# Tuning an antibody Fv against human LSm5

The target is human U6 snRNA-associated Sm-like protein LSm5.

Target sequence: AANATTNPSQLLPLELVDKCIGSRIHIVMKSDKEIVGTLLGFDDFVNMVLEDVTEFEITPEGRRITKLDQILLNGNNITMLVPGGEGPEV

Starting Fv, with each chain numbered sequentially: VH: QVQLVQSGAEVKKPGSSVKVSCKASGGLFDYLSLHWVRQAPGQGLEYLGYIAIRDDETNYNEKFKGRVTITADKSTSTAYMELSSLRSEDTAVYYCARTYFKRFGNAFRYWGQGTMVTVSS VL: DVVMTQSPLSLPVTLGQPASISCRSSQSLVSSFGTRLLYWFQQRPGQSPRRLIYKASNRSSGVPDRFSGSGSGTDFTLKISRVEAEDVGVYYCMQALQLPLTFGQGTKLEIK

A model of the two together, with the target as the first chain:
């Protein structure tokens, strides 16, 4: 079956994402949120399981930071992946 | 906390079947693949196959195809391995291990404690 | 099936000395994007296997830095820079490039 898609997260070769398994990654969401965590695995649609997660949300009052143990991210909500990223800095 | 807890030791006669369970904790069971590996006394590790929970997809080592069945129950977060037509050569410790989805870059970070299956007359 | 061959199969080592274990595969374990799908496990007597190294050179969480993995293609090495009493056990390499997953025969590390 064909594997090319129009979703920006699905334009990445899946093997490049596969290289990130076990490493810190920085994920920019379509919303105003950014996620940094350790990538544990993903499927062909770039749905991802991450651990040791820090979530950054930009609000009118400033940056909100939330710590999470483990999350599942829907690939449709991702605009950009940055291997080894630290997240936004002030 | 992530754990894989397996069922207890079993003693079986040749020609019978055994079904070993592996209960996964720590959440996200639907997004795991559960793999089975065995180790005969004094021997190395031998791969049996896996089930990818979300897809209900199985893959079996051809050496065991026709005798091994791997299943899962999402409601109890438990995977099962059934081995039929048992022979004395099937005496081994059976381990479960897990991956996320069908990507093996982070393979086998967690293992079950093992289940001894003894096949004797 | 990818055949995994370890050497030595028995490795007596003096405490505090280095140890090195070789793993050779019957075909390259490097994906098209350069990922090396080779893993090392330690099995202490009476215990389940414990993952030491994933993707050839990455240490798992909680694994001491005296353990290191290296290699590419068909030749991979696990090194222990200074062997400690707790390192006694059997060490296995595994490939995850293709199914079925396959393991080396194991290397039994003993303190002499």
């Amino acid at each position: 079956a064909a594997n090319a898609t129009t979703n920006p997260s699905q334009l990445l070769p899946l093997e490049l994402v596969d290289k990130c398994i076990g490493s810190r990654i920085h994920i920019v969401m379509k919303s105003d949120k950014e996620i940094v965590g350790t990538l544990l695995g993903f499927d062909d649609f770039v749905n991802m399981v991450l651990e040791d997660v820090t979530e950054f949300e930009i609000t009118p009052e400033g940056r909100r930071i939330t710590k999470l143990d483990q999350i599942l991210l829907n690939g449709n909500n991702i605009t950009m992946l940055v291997p080894g990223g630290e997240g936004p800095e002030v | 906390q992530v754990q894989l807890v397996q069922s207890g030791a079993e003693v079986k006669k040749p020609g019978s079947s055994v079904k070993v369970s592996c209960k996964a904790s720590g959440g996200l069971f639907d997004y795991l693949s559960l793999h089975w590996v065995r180790q005969a006394p004094g021997q190395g590790l031998e791969y049996l196959g896996y089930i990818a929970i979300r897809d209900d997809e199985t893959n079996y080592n051809e050496k065991f195809k026709g005798r091994v069945t791997i299943t899962a129950d999402k409601s109890t977060s438990t995977a099962y391995m059934e081995l039929s037509s048992l022979r004395s050569e099937d005496t081994a410790v059976y381990y479960c291990a897990r991956t996320y989805f069908k990507r093996f870059g982070n393979a086998f970070r967690y293992w079950g404690q093992g289940t001894m299956v003894t096949v004797s007359s | 099936d990818v055949v995994m061959t370890q050497s030595p199969l028995s490795l007596p080592v003096t405490l505090g000395q280095p140890a090195s274990i070789s793993c050779r595969s019957s075909q390259s374990l490097v994906s098209s994007f350069g990922t090396r799908l080779l893993y090392w496990f330690q099995q202490r007597p009476g215990q389940s296997p414990r993952r030491l190294i994933y993707k050839a050179s990455n240490r798992s969480s909680g694994v001491p830095d005296r353990f290191s993995g290296s290699g590419s293609g068909t030749d991979f090495t696990l090194k222990i820079s200074r062997v400690e009493a707790e390192d006694v056990g059997v060490y296995y390499c595994m490939q995850a490039l293709q199914l079925p997953l396959t393991f080396g025969q194991g290397t039994k590390l003993e303190i002499k």

All structures and binding effects described here are computed predictions rather than measurements.

## Trial 1: light F33→L

Light F33→L ranks about level with the starting design, which remains the reference, the best design so far. In CDR-L1, leucine lies against target E15 and L16 just as phenylalanine does, and the backbone hydrogen bond with target K19 survives. The aromatic ring appears dispensable here.

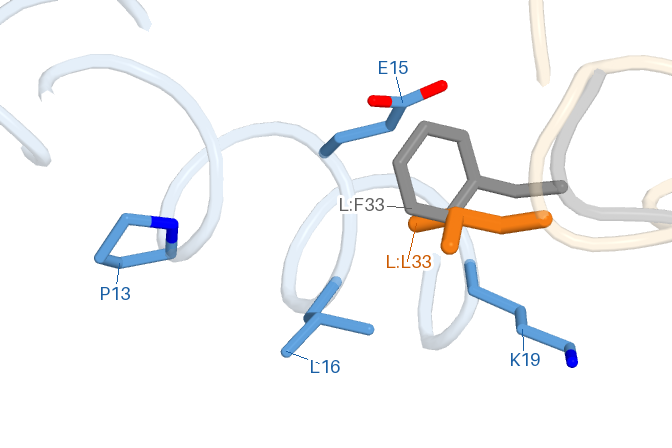
Light F33→L beside target P13, E15, L16 and K19, with the old side chain gray, the new one orange and target residues blue. Each close-up shows one of several predicted models, with close polar atoms joined by dashes; the description keeps to bonds found in a majority of the models.

## Trial 2: heavy R103→M

Heavy R103→M ranks far lower and is dropped. This CDR-H3 arginine rests on target I21 and F42 and forms a salt bridge with target D44. With methionine, the complex cannot be placed reliably, so there are no new contacts to interpret. A flexible, purely hydrophobic side chain seems insufficient at this position.

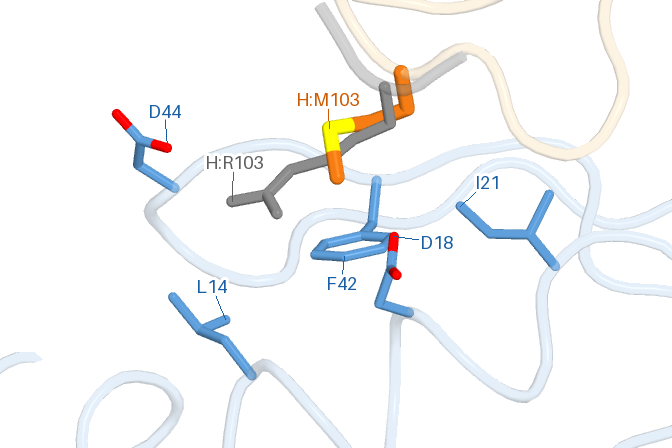
Heavy R103→M with target L14, D18, I21, F42 and D44.

## Trial 3: heavy Y31→M

With heavy Y31→M, predicted binding is essentially unchanged, and the reference keeps tyrosine. Methionine preserves the CDR-H1 contact with target L72 and also reaches target V49. Both are aliphatic strand residues, which plausibly accept a thioether as readily as a ring.

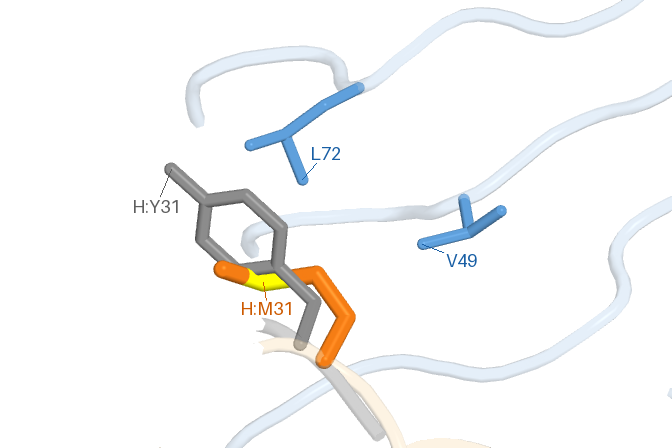
Heavy Y31→M next to target V49 and L72.

## Trial 4: heavy I53→V / light F33→L / light N58→D

The combination heavy I53→V / light F33→L / light N58→D performs on a par with the reference in silico and is not retained. Heavy 53 and light 58 make no lasting contact before or after. Light L33 meets target E15 and D18, where phenylalanine meets target E15, L16 and K19. Heavy F101 adds contact with target N47 and M48, while light Y54 loses its hydrogen bond to the target G22 backbone. The gains and losses may simply cancel.

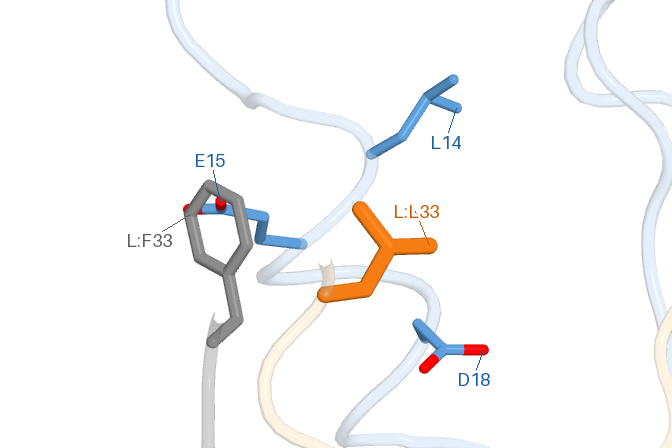
Light F33→L near target L14, E15 and D18, with the old binder superposed on the new pose.

## Trial 5: heavy R103→H / light F33→L / light A56→G

Heavy R103→H / light F33→L / light A56→G underperforms in silico, so the reference stands. Histidine still covers target I21 and F42, but exchanges the salt bridge with target D44 for a hydrogen bond to target D18. Light L33 now touches target N3 and T5 along with E15 and D18, and light 56 stays out of contact. The lost charge pair could be responsible, although the replacements cannot be judged separately.

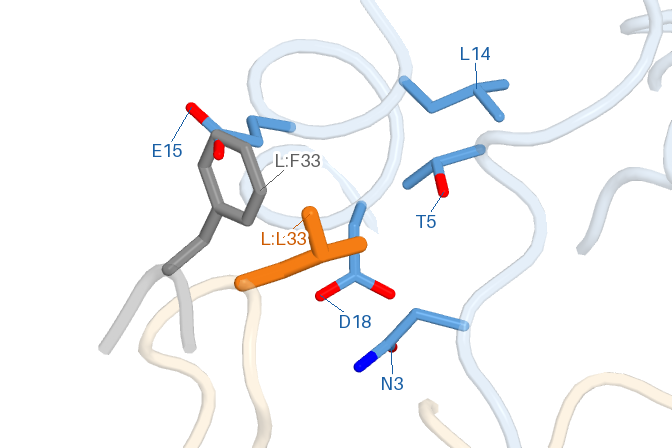
Light F33→L with target N3, T5, L14, E15 and D18, the old binder overlaid on the new pose.

## Trial 6: light K55→I

Light K55→I is predicted to bind worse and is set aside. The CDR-L2 lysine donates hydrogen bonds to the backbone of target K19 and I21, whereas isoleucine only leans on target I21. The hydrogen bonds from light F33 to target K19 and from light Y54 to target G22 also disappear. This stretch of target backbone seems to prefer a polar partner.

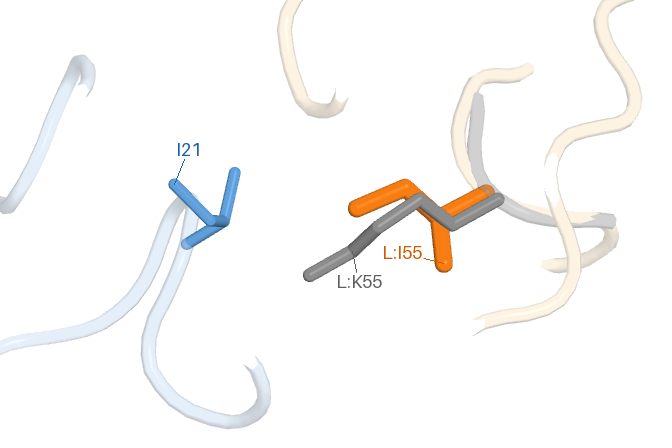
Light K55→I beside target I21, with the old binder fitted onto the new pose.

## Trial 7: light F33→L / N58→D / L101→F

Light F33→L / N58→D / L101→F ranks higher and becomes the reference. Light L33 sits on target helix residues L14, E15 and D18, giving up the contacts with target L16 and K19. Light D58 grazes target I21, and light 101, in CDR-L3, has no persistent contact in either form.

Elsewhere, light T35 gains a hydrogen bond to target D18, heavy N106 gains one to the target L40 backbone, and heavy F101 reaches target N47. This suggests a reseating of the Fv. Light F33→L and N58→D also appear in the neutral trial 4, but with a different third replacement, so no single change can take the credit.

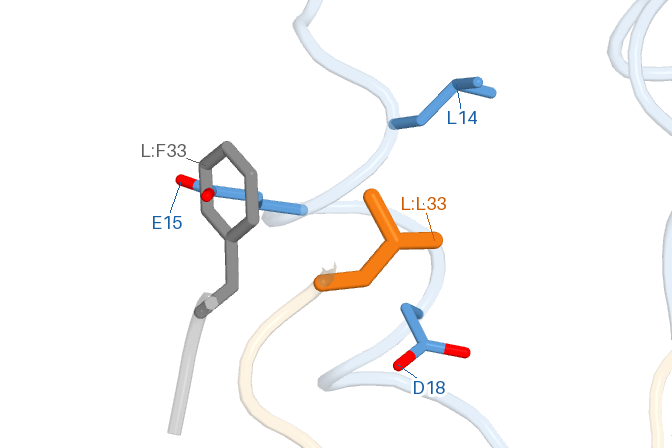
Light F33→L against target L14, E15 and D18, with the old binder aligned to the new pose.

## Trial 8: heavy Y31→R

After heavy Y31→R the modelled interface deteriorates, and tyrosine stays. Arginine still contacts target L72, but a charged group is probably a poorer neighbour for leucine than tyrosine or methionine is. The light chain's contacts change too: light L33 leaves target L14 and D18, and light T35 loses its hydrogen bond to target D18.

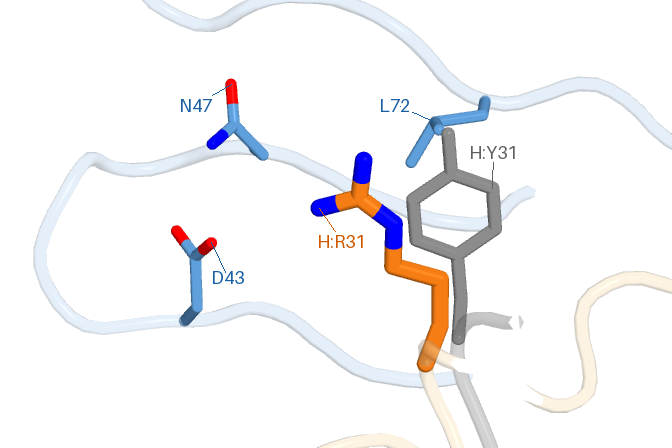
Heavy Y31→R with target D43, N47 and L72.

## Trial 9: heavy N106→V

Heavy N106→V ranks lower and is not carried forward. The CDR-H3 asparagine touches target I21 and hydrogen bonds to the backbone of target L40. Valine contacts target I21 and G22, but its side chain cannot make that bond. Leaving the strand backbone without its partner is a likely cost, and light K55 also loses its bond to target K19.

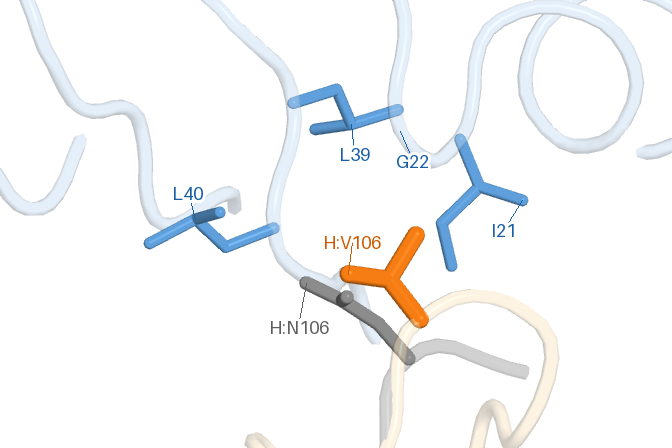
Heavy N106→V among target I21, G22, L39 and L40.

## Trial 10: heavy R54→A / heavy F101→L / light L33→Y

Heavy R54→A / heavy F101→L / light L33→Y is predicted to bind far worse, leaving the reference in place. Alanine removes the CDR-H2 salt bridge to target D43. Leucine at heavy 101 keeps target F42 and V49 and picks up M48, but no longer covers target G41, D43 or N47. Light Y33 retains the helix contacts and adds target L11. Both heavy replacements withdraw from target D43, a plausible source of the loss, though their shares are unresolved.

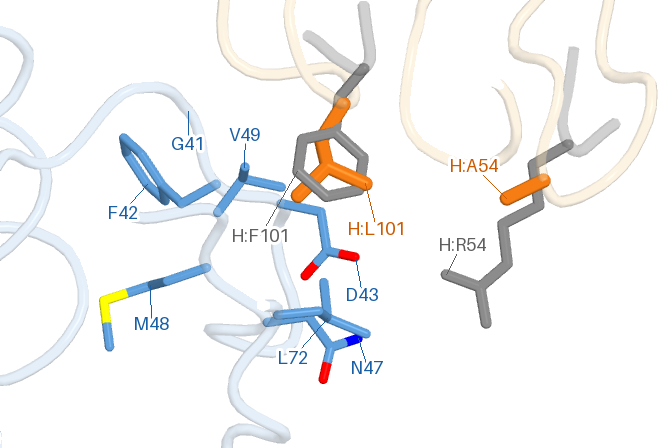
Heavy F101→L and R54→A with target G41, F42, D43, N47, M48, V49 and L72.

## Trial 11: light L97→T

Light L97→T ranks slightly higher and is adopted into the reference. Neither side chain at this CDR-L3 position is in sustained contact with the target, so the contacts do not explain the small gain.

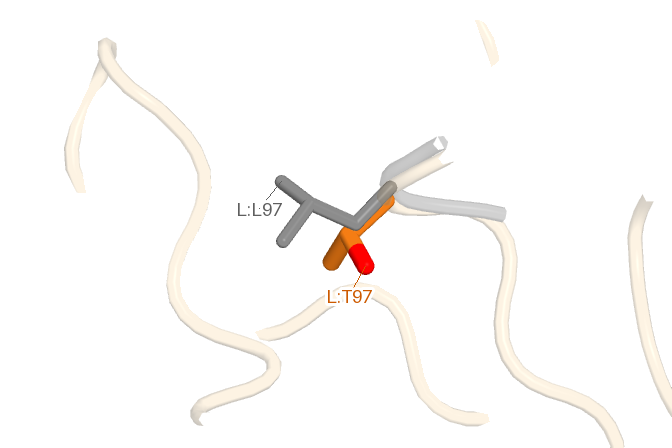
Light L97→T, with no target residue near enough to draw.

## Trial 12: light R36→T

Light R36→T outperforms the reference in silico and takes its place. Neither arginine nor threonine engages the target steadily, but the CDR-L1 neighbour, light T35, now rests against target D18 as well as hydrogen bonding to it. The benefit may be indirect, with the shorter, neutral side chain letting the loop settle against the helix.

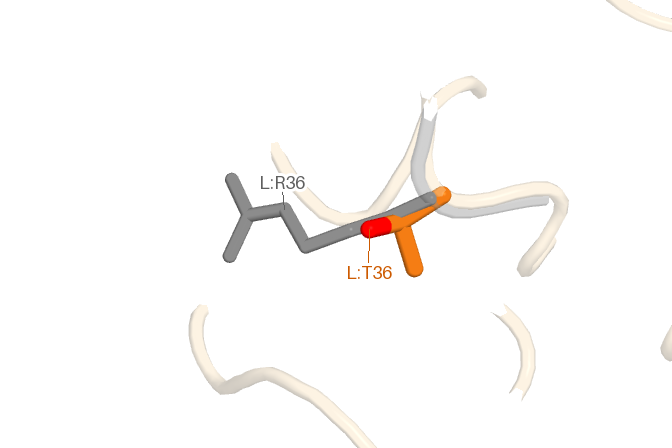
Light R36→T, with no target residue within drawing distance.

## Trial 13: heavy F101→V

Heavy F101→V ranks far lower and is discarded. The CDR-H3 phenylalanine spreads across target G41, F42, D43, N47 and V49, while the valine variant yields no dependable binding geometry. Glycine leaves a strand surface open to a flat ring, and a short, branched side chain probably cannot span it.

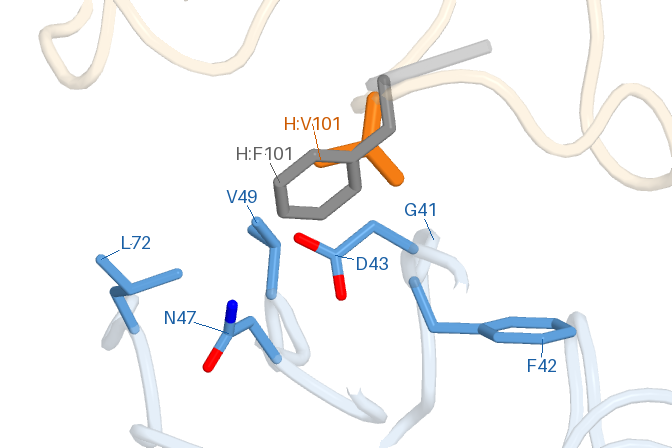
Heavy F101→V with target G41, F42, D43, N47, V49 and L72.

## Trial 14: heavy F101→N

With heavy F101→N, the Fv is predicted to bind far worse, and phenylalanine is kept. The placement is again too uncertain to show what succeeds the ring's contacts around target F42 and V49. Since small polar and small hydrophobic residues both fare badly, the size and shape of phenylalanine seem to matter. The leucine variant in trial 10 fits that reading without proving it.

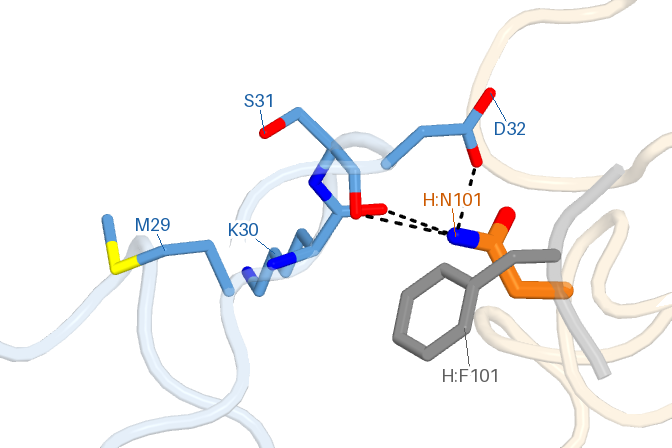
Heavy F101→N with target M29, K30, S31 and D32, the old binder superposed on the new pose.

## Trial 15: light L33→W

The modelled interface deteriorates with light L33→W, so leucine remains. In the current reference it touches target L14, E15, D18 and F42, of which tryptophan keeps only E15 and D18. Light T35 also loses its hold on target D18. Phenylalanine and leucine are interchangeable in trial 1, so the difficulty is more likely the bulk of the indole than its aromatic character.

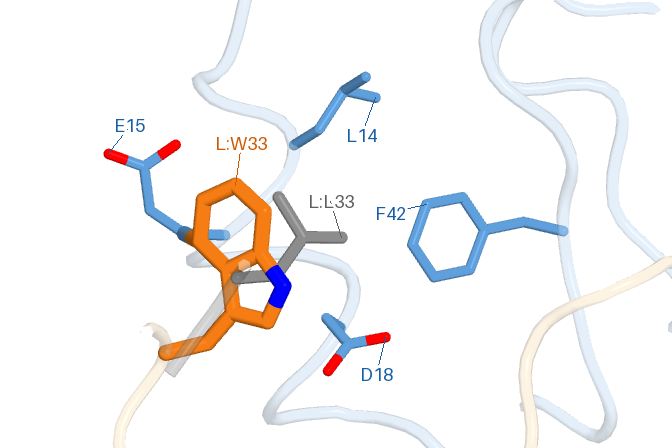
Light L33→W beside target L14, E15, D18 and F42.

## Trial 16: heavy Y31→R

Heavy Y31→R, now made on the updated reference, ranks lower and is again rejected. Contact with target L72 persists, but the salt bridges from heavy R54 to target D43 and from heavy R109 to target E51 are lost. These losses differ from those in trial 8, yet both trials suggest that arginine here unsettles contacts beyond its own.

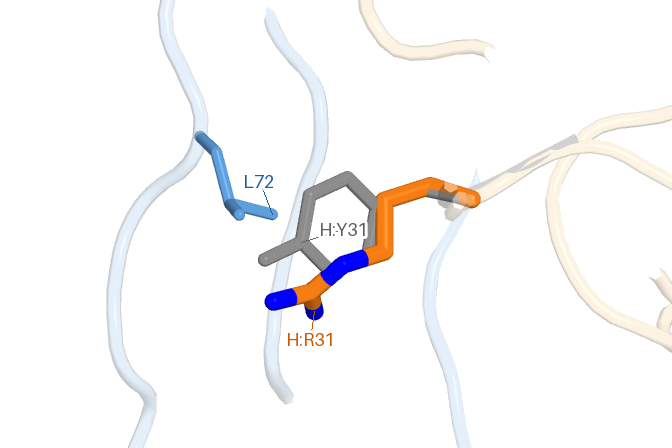
Heavy Y31→R next to target L72.

## Trial 17: light Y54→L

Light Y54→L leaves the ranking about where it is, and the reference is unchanged. The framework tyrosine lies on target G22 and hydrogen bonds to its backbone, whereas leucine only brushes that residue. Light T35 also stops packing against target D18. The tyrosine's contact appears to contribute little, despite its hydrogen bond.

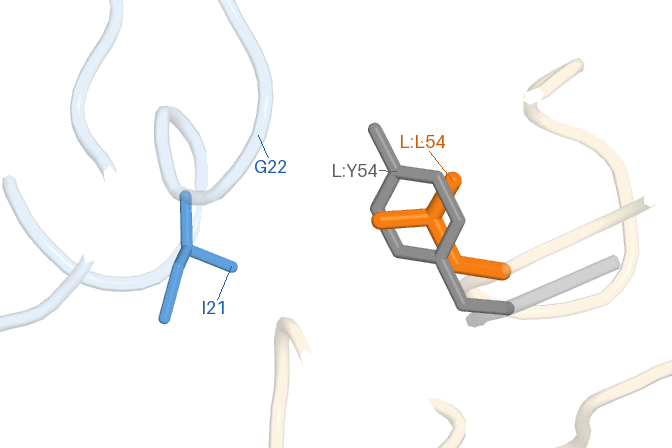
Light Y54→L near target I21 and G22.

## Trial 18: heavy R109→M

Heavy R109→M underperforms in silico and is not kept. The CDR-H3 arginine pairs with target E51, while neutral methionine finds no regular partner on the target. With no other contact changing, the missing salt bridge is the simplest explanation.

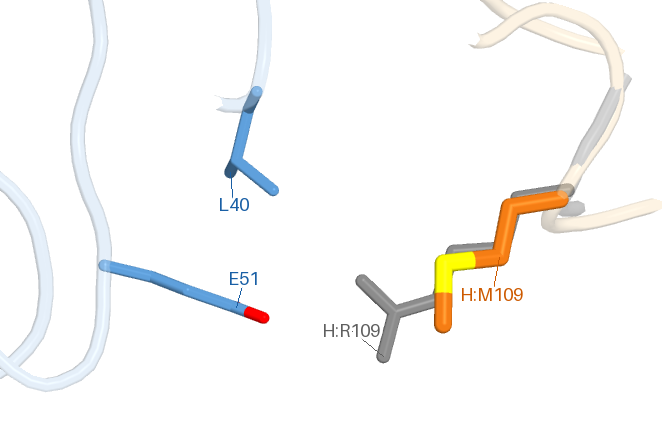
Heavy R109→M with target L40 and E51.

## Trial 19: heavy R103→Y

With heavy R103→Y the modelled interface improves, and this design becomes the reference. Before the replacement, arginine contacts target F42 and pairs with target D44. Tyrosine gives up that salt bridge, lies across target D18, I21, G41 and F42, and hydrogen bonds to target D18. Heavy F101 extends to target L72, although light Y54 and K55 shed some contacts.

The salt bridge is therefore replaceable. A long side chain with a broad face and a polar tip seems to suit this junction of helix and strand. Methionine lacks such a tip, and histidine, which also bonds to target D18, is smaller and appears only alongside other replacements.

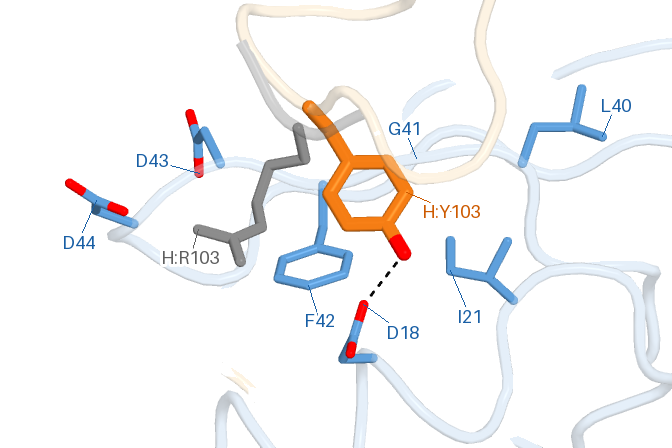
Heavy R103→Y among target D18, I21, L40, G41, F42, D43 and D44.

## The final design

The best design overall carries heavy R103→Y and light F33→L / R36→T / N58→D / L97→T / L101→F. It ranks far higher than the start, and its interface is predicted with confidence.

Final sequences: VH: QVQLVQSGAEVKKPGSSVKVSCKASGGLFDYLSLHWVRQAPGQGLEYLGYIAIRDDETNYNEKFKGRVTITADKSTSTAYMELSSLRSEDTAVYYCARTYFKYFGNAFRYWGQGTMVTVSS VL: DVVMTQSPLSLPVTLGQPASISCRSSQSLVSSLGTTLLYWFQQRPGQSPRRLIYKASDRSSGVPDRFSGSGSGTDFTLKISRVEAEDVGVYYCMQATQLPFTFGQGTKLEIK

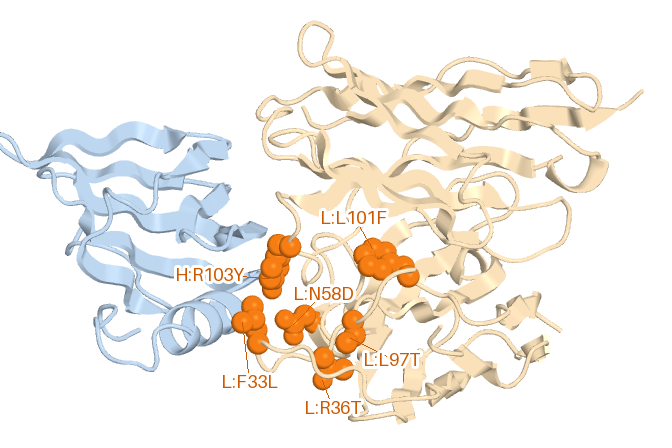
The final complex, with the target pale blue, the binder pale orange and side chains that differ from the start as orange spheres.

## What LSm5 wants from a binder

The predictions favor an aromatic centre in CDR-H3: phenylalanine at heavy 101 over the target strands around G41, F42 and V49, and tyrosine at heavy 103 linking that surface to target D18 and I21. Around it they favor hydrogen-bond donors for the target backbone, with heavy N106 at target L40 and light K55 at target I21, and a positive charge at heavy 109 opposite target E51. Heavy R54 pairs with target D43, but is never tested alone. Heavy L28 and Y100 contact target V49 and Q70 and are never varied.

At the flanks, the models favor uncharged packing: tyrosine or methionine at heavy 31 against target L72, and leucine at light 33 against the helix, with light T35 bonding to target D18. Threonine is preferred at light 36, and slightly at light 97, without direct contact.

The predictions argue against shrinking heavy 101, placing arginine at heavy 31 or tryptophan at light 33, and putting purely hydrophobic side chains at heavy 103, 106 or 109 or at light 55.